A binder for this site on the putative nuclease HARBI1 from Clupeocephala faced two kinds of chemistry at once. An acidic, glycine-containing loop offered carboxylates and backbone groups that are costly to strip of water without polar partners, while a nearby helix mixed small hydrophobic side chains with basic ones. The binder was an antibody Fv, and every structure and effect on binding described here was inferred by computation, not observed.

Target sequence: MCPSGFPNVIGAIDCTHVPIKAPPGPNEGDFVNRKGFHSVNVQMVCDSMFHITNVEAKWPGSVHDSRIFRESHLCTLFERGDFDGILLGDRGYACRQYFMTPFPEPNPGPQTRYNAALARTRARIEMTFGQLKGRFQCLKSLRVAPDRACDIIVACAILHNIATIRKERTPVVGVQPDDDLQPVHLDQPSGRAARDRIVEHHFSI

Starting Fv: VH: QVQLKESGPGLVAPSQSLSITCTVSGFPLRYYRVNWVRQPPGKGLEWLGMIDSNGVAYYNSALKSRLSISKDNSKSQVFLKMNSLHTDDTARYYCARNGPYHLRYWGQGTTLTVSS VL: DIQMTQSPASLSASVGETVTITCRASGNVDYFLAWYQQKQGKSPQLLVYYLSNLADGVPSRFSGSGSGTQYSLKINSLQPEDFGSYYCQHSDFTSYTFGGGTKLEIK

The predicted pose of the binder on its target:
Amino acid sequence: MCPSGFPNVIGAIDCTHVPIKAPPGPNEGDFVNRKGFHSVNVQMVCDSMFHITNVEAKWPGSVHDSRIFRESHLCTLFERGDFDGILLGDRGYACRQYFMTPFPEPNPGPQTRYNAALARTRARIEMTFGQLKGRFQCLKSLRVAPDRACDIIVACAILHNIATIRKERTPVVGVQPDDDLQPVHLDQPSGRAARDRIVEHHFSI
Amino acid sequence: QVQLKESGPGLVAPSQSLSITCTVSGFPLRYYRVNWVRQPPGKGLEWLGMIDSNGVAYYNSALKSRLSISKDNSKSQVFLKMNSLHTDDTARYYCARNGPYHLRYWGQGTTLTVSS
Amino acid sequence: DIQMTQSPASLSASVGETVTITCRASGNVDYFLAWYQQKQGKSPQLLVYYLSNLADGVPSRFSGSGSGTQYSLKINSLQPEDFGSYYCQHSDFTSYTFGGGTKLEIK
Repeated sequence: MCPSGFPNVIGAIDCTHVPIKAPPGPNEGDFVNRKGFHSVNVQMVCDSMFHITNVEAKWPGSVHDSRIFRESHLCTLFERGDFDGILLGDRGYACRQYFMTPFPEPNPGPQTRYNAALARTRARIEMTFGQLKGRFQCLKSLRVAPDRACDIIVACAILHNIATIRKERTPVVGVQPDDDLQPVHLDQPSGRAARDRIVEHHFSI
Repeated sequence: QVQLKESGPGLVAPSQSLSITCTVSGFPLRYYRVNWVRQPPGKGLEWLGMIDSNGVAYYNSALKSRLSISKDNSKSQVFLKMNSLHTDDTARYYCARNGPYHLRYWGQGTTLTVSS
Repeated sequence: DIQMTQSPASLSASVGETVTITCRASGNVDYFLAWYQQKQGKSPQLLVYYLSNLADGVPSRFSGSGSGTQYSLKINSLQPEDFGSYYCQHSDFTSYTFGGGTKLEIK
């Protein structure tokens, strides 16, 4: 049972930056994120048990989360209508029929309750990033080339899942703040309609 | 490979009860909704109900008093029960797995005849 | 509860023709509309979902469109394999409603 109040949540999705050594060559700037350090931008999806169910560890740190999703194999699978459920993301993603995001200016009542429930449920992906980086301290600064960094990130995600299944000690970490001050594209009209329908059916009370 | 297969009694007397089982494979039942749809001979499709991933059932309002949908995730089975059968319940009964707003995968259906 | 009224109930056409099947809803269905094809003796198969998206393997001669309460499935340049029955379907998150169906027959 997902405690989200949302129907059929498949996972919470977000990206996290993994700092890396500045790569040599003309493409070094591609890895500089908006906070000014070199990184790989890594997309992950987690479920209600904090299992990482999807990892995209191949994008330079300058690439926005919404582009990473749009160009991912995961996006292709969802667009084909093969999954029965929804992804929950922050305002940095476009709202889609299968991808619920917060209202930017929610009306009082149902929309505010929707946004609150969304934030509570999305906290699991932020906690998952904290658990991952707390368990694998190397992810706080990888002193390797980007290709090697991506391999290490995937390996750590696998080991995280093994540790989570075995209920090993979980590091105590804070939830990272939501950083969605940069909407880079518009919601789909069909996504807004789906969001409104969820509000109507699940948050009207 | 996603598959759904319906099995049922084939022939039932009026006023008796129907029990049909949908056995699924190729996906974990606990994460997907499953619908029941019937089709009387020579007629259109009629939605009967659905069971969600949490085991909560929803029903066609016209038939709600006679229907019960349940599941067993460990056996990958969904169950349809219908009470107080009439001859006009004669139909082919399908189970189908969702996408969010559509029925992506259908079983081949099983025929129920309600006759004395 | 939204009711779906599908028209025509029966349609005869020749190979190569273009046909349009209409589905009218008792209320606004937005993007929550799908179309199914059912050949005689077979299970329904998804053609269109989310109003206008073609399911995998569906030829581009099929297209879904519409807004408000009126929706259409258009089949360009009919092929022999396109004859059969067609159903529209609307879904709220917790309920599903089918249209009455359209039987497309060879002329």

Binder residues carry H: for the heavy chain or L: for the light chain, and target residues have no prefix. Numbering runs sequentially along each chain and follows no antibody scheme. Each mutant was built on, and compared with, the best design so far, called the baseline.

The first mutant combined H:N98P, H:P100S and L:D92R, and it ranked far worse. In CDR-H3, H:N98 had rested against D84 and H:P100 had grazed F83 to G85, while L:D92 in CDR-L3 had lain against H201. No reliable pose emerged, so the new contacts were unknown. Moving a proline could have reshaped CDR-H3, and the arginine could have been repelled by R197.

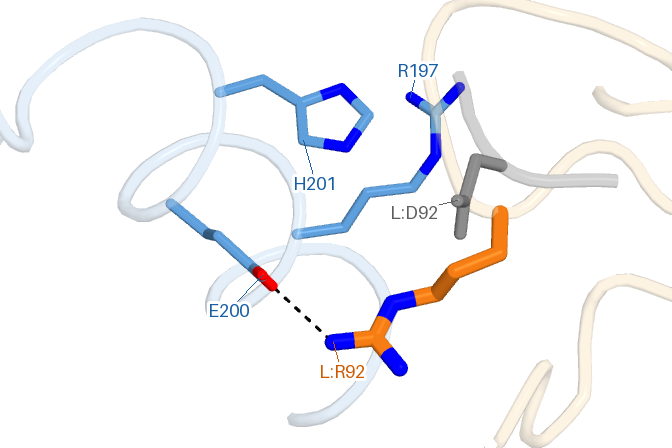
L:D92R beside R197, E200 and H201, with the old side chain in gray, the new one in orange and target residues in blue. Throughout, dashed lines are the polar contacts of just the one model drawn; the text goes by what most predictions agree on, which may be fewer bonds.

H:R33D, H:R97Q and L:D56W together were computed to be strongly unfavorable. H:R33 in CDR-H1 had formed a salt bridge with D84, H:R97 in CDR-H3 a hydrogen bond to the D82 backbone, and L:D56 in CDR-L2 a salt bridge with R80. The mutant could not be placed with confidence. Removing positive charge and adding a carboxylate opposite an acidic loop was a plausible cause.

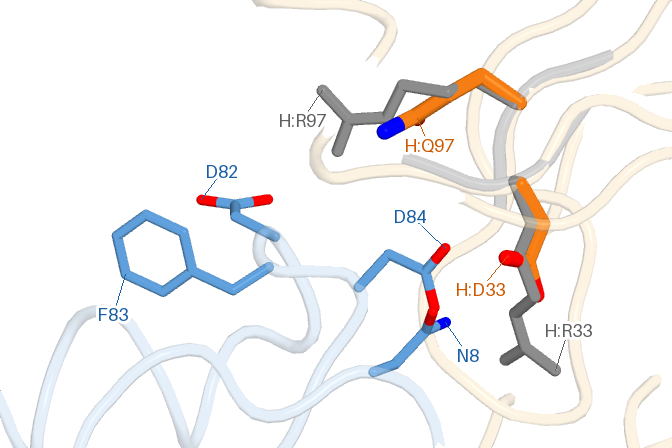
H:R33D and H:R97Q, overlaid on the earlier pose, with N8, D82, F83 and D84.

The CDR-L3 pair L:F93H and L:T94E also ranked much worse. L:F93 had packed against P7 and I198, whereas L:T94 had no lasting contact. With the pose now uncertain, one could only suppose that a smaller, polar ring suited that hydrophobic patch poorly, or that the added charge interfered.

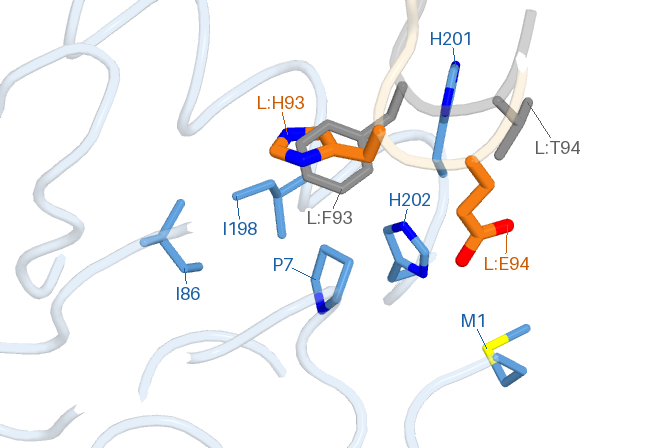
L:F93H and L:T94E with target residues including P7, I198, H201 and H202.

On its own, H:N98R was computed to be highly unfavorable. The asparagine had sat against D84, so a salt bridge might have been expected, yet no dependable pose remained. Perhaps the position lacked room, or asparagine supported the shape of CDR-H3. A nearby opposite charge was not enough.

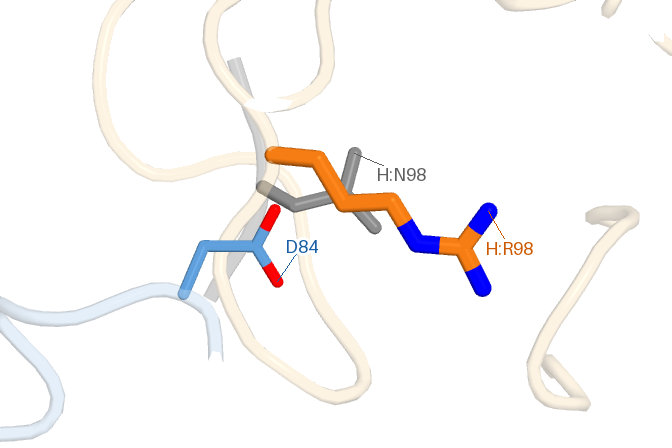
H:N98R next to D84.

With H:N54Q, H:G99A and L:S91G, the ranking was essentially unchanged. H:N54 in CDR-H2 had packed against M1, but the glutamine only brushed C2. H:A99 settled against G81, which the glycine had merely skimmed, and L:G91 gave up a faint contact with R197. Backbone hydrogen bonds were gained at R80, D82 and Q97, while L:Y49 lost its own to R80. Gains and losses may have cancelled, and the baseline stayed.

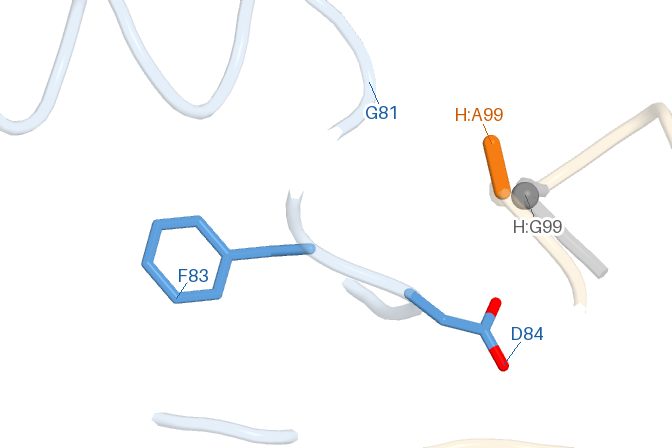
H:G99A with G81, F83 and D84.

A mutant carrying H:R33Y, H:Y101N and H:Y105T ranked far below the baseline and had no trustworthy pose. The two CDR-H3 tyrosines had been marginal, H:Y101 near Q97 and A194 and H:Y105 near D82. The likelier loss was H:R33, since tyrosine could not replace its charge pairing with D84, but that substitution was not isolated.

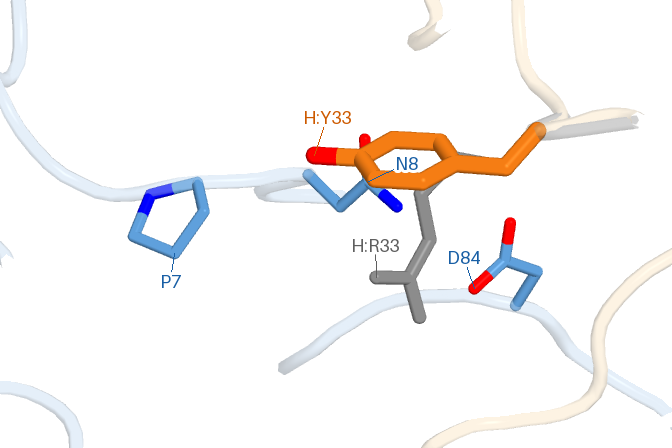
H:R33Y, superimposed on the earlier pose, with P7, N8 and D84.

Pairing H:R97A with L:Y31V was computed to be very unfavorable. Alanine could not donate the arginine's hydrogen bond to D82, and valine offered less surface than the CDR-L1 ring that had covered P189 and S190. The complex was too uncertain to show which mattered more.

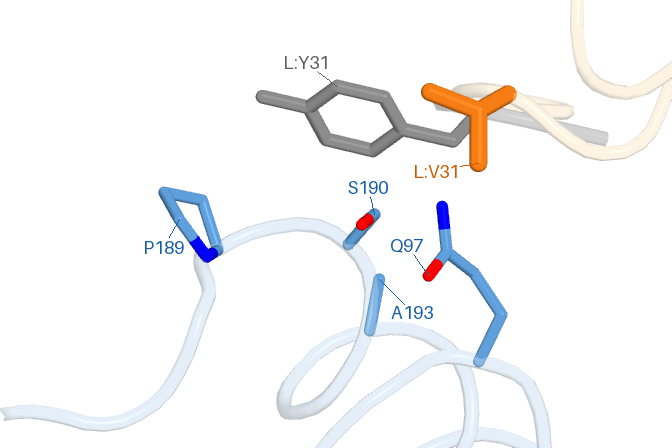
L:Y31V with Q97, P189, S190 and A193.

H:S53Q with H:P100N ranked better. In CDR-H2, the glutamine kept the serine's hydrogen bond to N8. The larger contact change came at H:100, where proline had scarcely met the acidic loop. H:N100 hydrogen-bonded to N8 and the G85 backbone, packed against G85, and paired backbone to backbone with F83. Unlike proline, asparagine has a backbone NH and a polar side chain, which probably suited this loop, although the two substitutions shared the credit. Both entered the baseline.

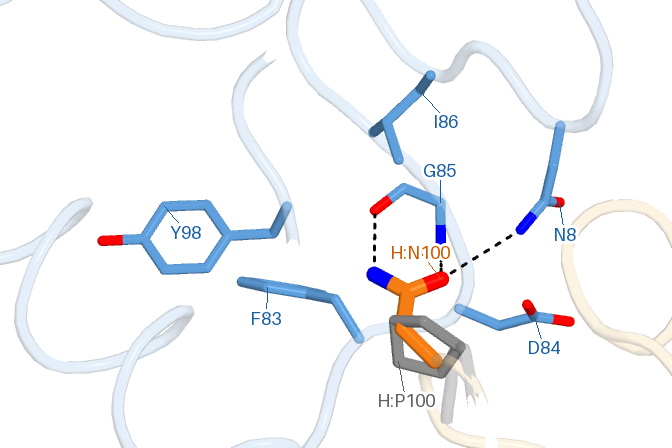
H:P100N with target residues including N8, F83, D84 and G85.

The conservative substitution H:R97K ranked far worse by itself. Arginine had hydrogen-bonded to the D82 backbone, and with lysine the binder found no convincing placement. Because the charge was preserved, the reach and hydrogen-bonding geometry of the guanidinium group probably mattered.

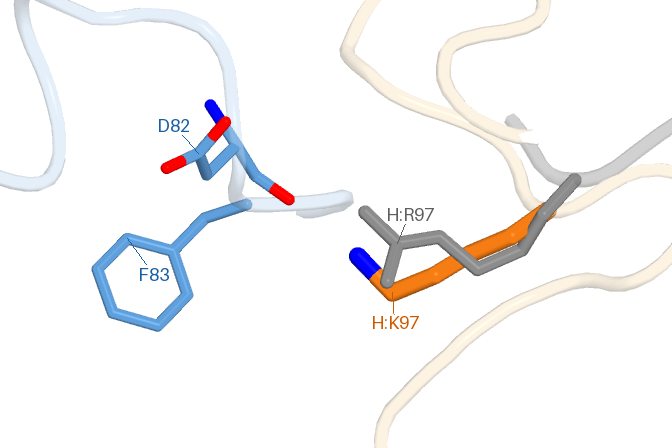
H:R97K beside D82 and F83.

L:Y50H, alone in CDR-L2, was computed to be favorable and was carried forward. Both rings packed against Q97, so the local contact did not explain the gain. Elsewhere, H:N100 traded its N8 hydrogen bond and G85 packing for packing and backbone pairing with G81, and H:R104 reached the R80 backbone. The smaller ring may have let CDR-H3 settle differently.

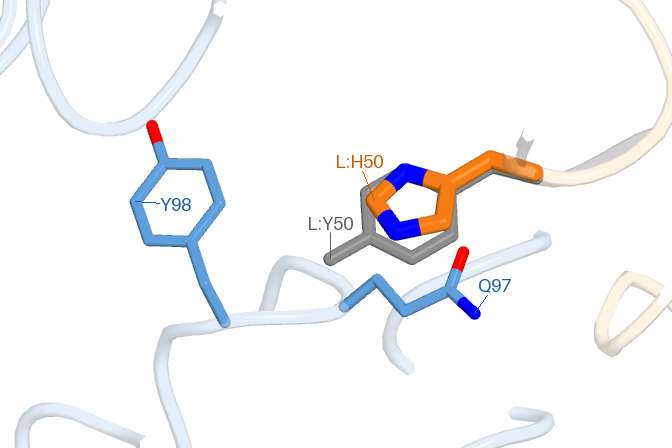
L:Y50H with Q97 and Y98.

Combining H:N98Q, H:N100D and L:F32W gave a much worse ranking and no credible pose. H:N98 had contacted D84, H:N100 had bonded to the loop backbone, and L:F32 in CDR-L1 had lain across A193, A194 and R197. Aspartate would have replaced a side-chain donor with negative charge beside acidic residues, and the other substitutions added bulk that may not have fitted.

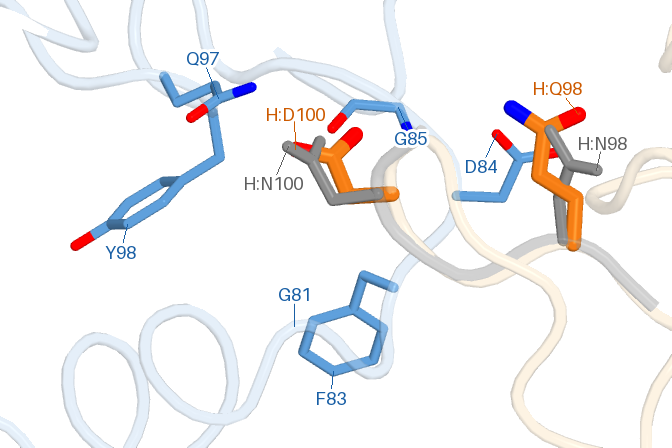
H:N100D and H:N98Q, laid over the earlier pose, with target residues including G81, F83, D84 and G85.

H:Y32D plus L:Y31Q was likewise computed to be strongly unfavorable. H:Y32 in CDR-H1 had packed against F83 and D84, and L:Y31 against P189, S190 and A193. The resulting pose was unreliable, but both rings were gone and another carboxylate would have faced D84.

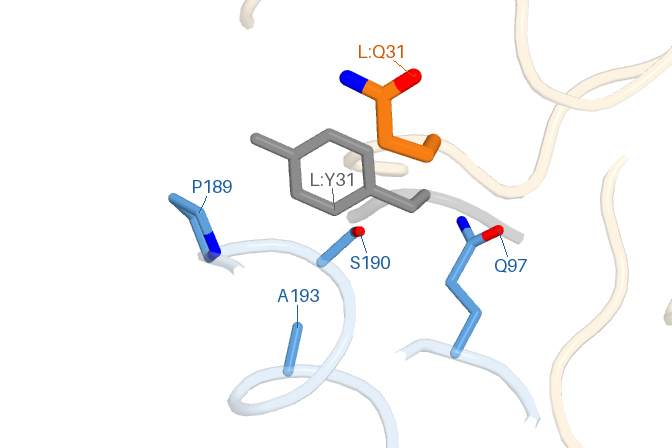
L:Y31Q with Q97, P189, S190 and A193.

The double substitution H:R97H and H:Y105H ranked worse. In this baseline, H:R97 had a salt bridge and a hydrogen bond to D82, and H:Y105 also hydrogen-bonded to it. Neither histidine kept steady contact, perhaps because both were shorter, and H:N100 and H:H102 let go of G81. New hydrogen bonds from H:Y31 to D47 and H:Y32 to the D82 backbone apparently did not compensate.

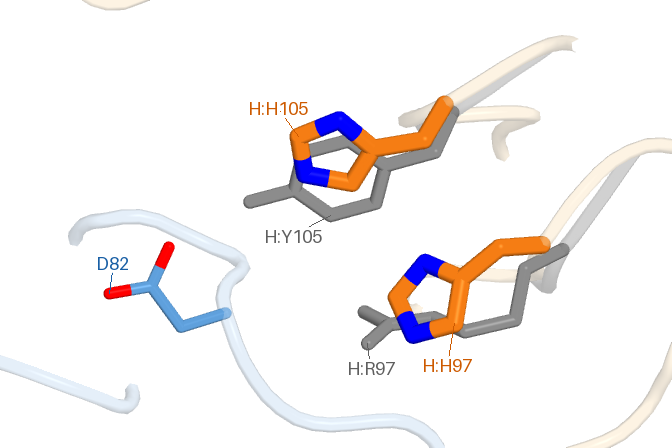
H:R97H and H:Y105H with D82.

H:Y32L, H:R104N and L:F32I together ranked far worse, leaving the binding geometry unresolved. Branched side chains replaced the flat rings that had met F83 and D84 on the loop and A193, A194 and R197 on the helix. Asparagine also could not preserve the salt bridge from H:R104 to D82. Any of these losses could have contributed.

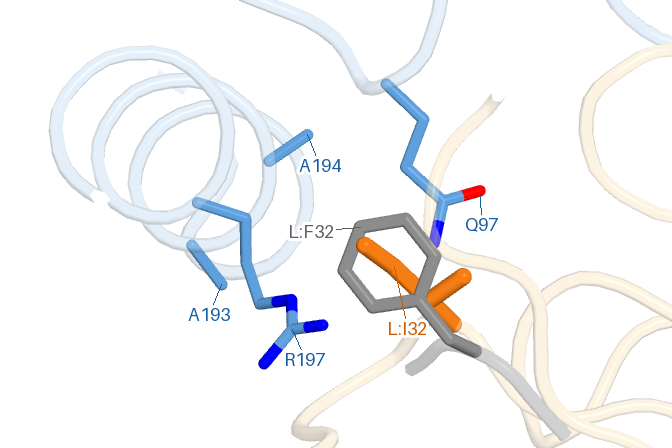
L:F32I with Q97, A193, A194 and R197.

The combination of H:Y32F, H:G99A and H:H102R was computed to be favorable and became the baseline. H:F32 kept the ring against F83 and D84 and added D82, while H:A99 packed against G81. H:H102 had hydrogen-bonded to the G81 backbone, but the longer arginine reached the backbone of F78 and E79, where carbonyls near a helix end can welcome a positive donor. H:R97 moved from D82 to the G81 backbone, giving up its salt bridge. No substitution could be credited alone, particularly as H:G99A had already appeared in a neutral mutant.

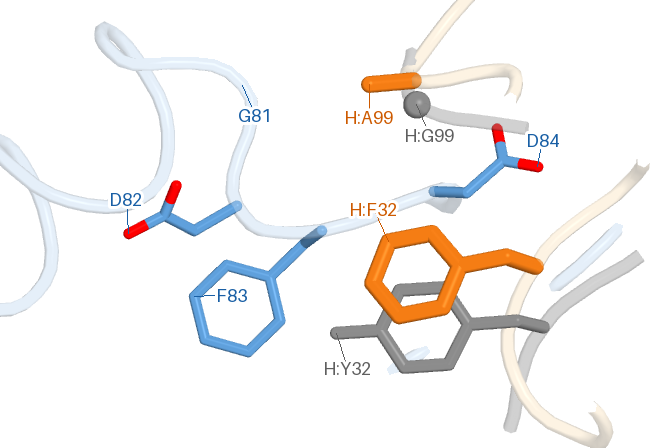
H:Y32F and H:G99A with G81, D82, F83 and D84.

H:N98R with L:F32L ranked much worse, and no pose could be trusted. H:N98 had by then only grazed D84, while L:F32 had covered Q97, A193, A194 and R197. Since H:N98R had been damaging alone on an earlier baseline, this result said little about leucine.

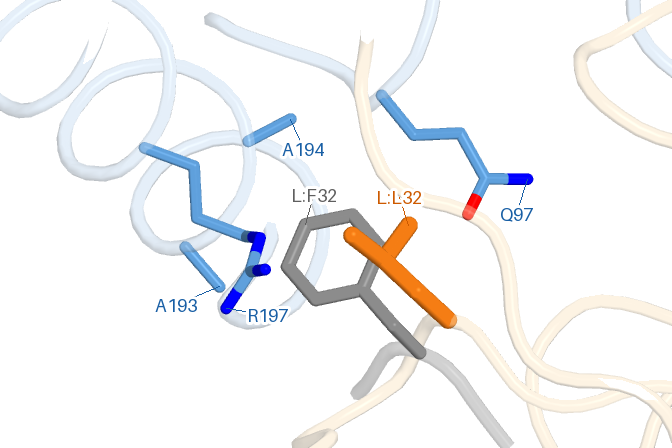
L:F32L with Q97, A193, A194 and R197.

The best design overall carried H:Y32F, H:S53Q, H:G99A, H:P100N, H:H102R and L:Y50H. It ranked far better than the start, with a confidently predicted interface.

Final Fv: VH: QVQLKESGPGLVAPSQSLSITCTVSGFPLRYFRVNWVRQPPGKGLEWLGMIDQNGVAYYNSALKSRLSISKDNSKSQVFLKMNSLHTDDTARYYCARNANYRLRYWGQGTTLTVSS VL: DIQMTQSPASLSASVGETVTITCRASGNVDYFLAWYQQKQGKSPQLLVYHLSNLADGVPSRFSGSGSGTQYSLKINSLQPEDFGSYYCQHSDFTSYTFGGGTKLEIK

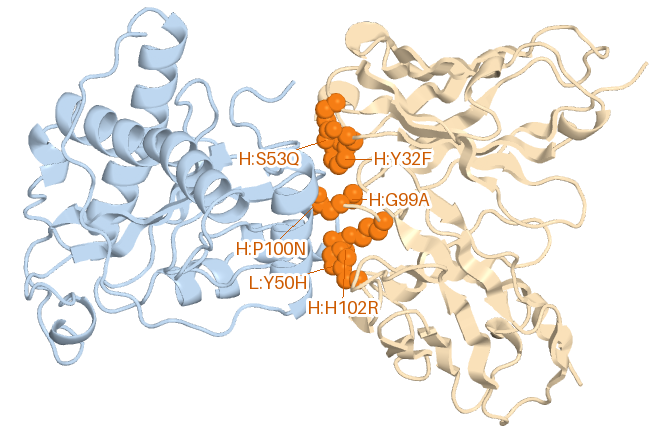
The whole final complex, with the target in pale blue, the binder in pale orange and side chains that differ from the start as orange spheres.

Along F78 to G85, the predictions favored hydrogen-bond donors aimed largely at the target's backbone: arginines at H:97, H:102 and H:104, and asparagine at H:100. D84 was held by a salt bridge from H:R33 and a hydrogen bond from H:Q53, with an aromatic ring at H:32 and a small side chain at H:99 packing along the loop. On the helical side, they favored keeping L:Y31 on P189 and S190, L:F32 on A193, A194 and R197, and L:F93 on P7 and I198. Histidine at L:50 suited Q97, and L:D92 paired with R197.

The clearest things to avoid were lysine at H:97 and arginine at H:98, each computed to be very unfavorable alone. The predictions also weighed against new carboxylates facing the acidic loop, removal of the arginines, and replacement of the rings at H:32, L:31 or L:32 with non-aromatic side chains, although that evidence came from combined substitutions.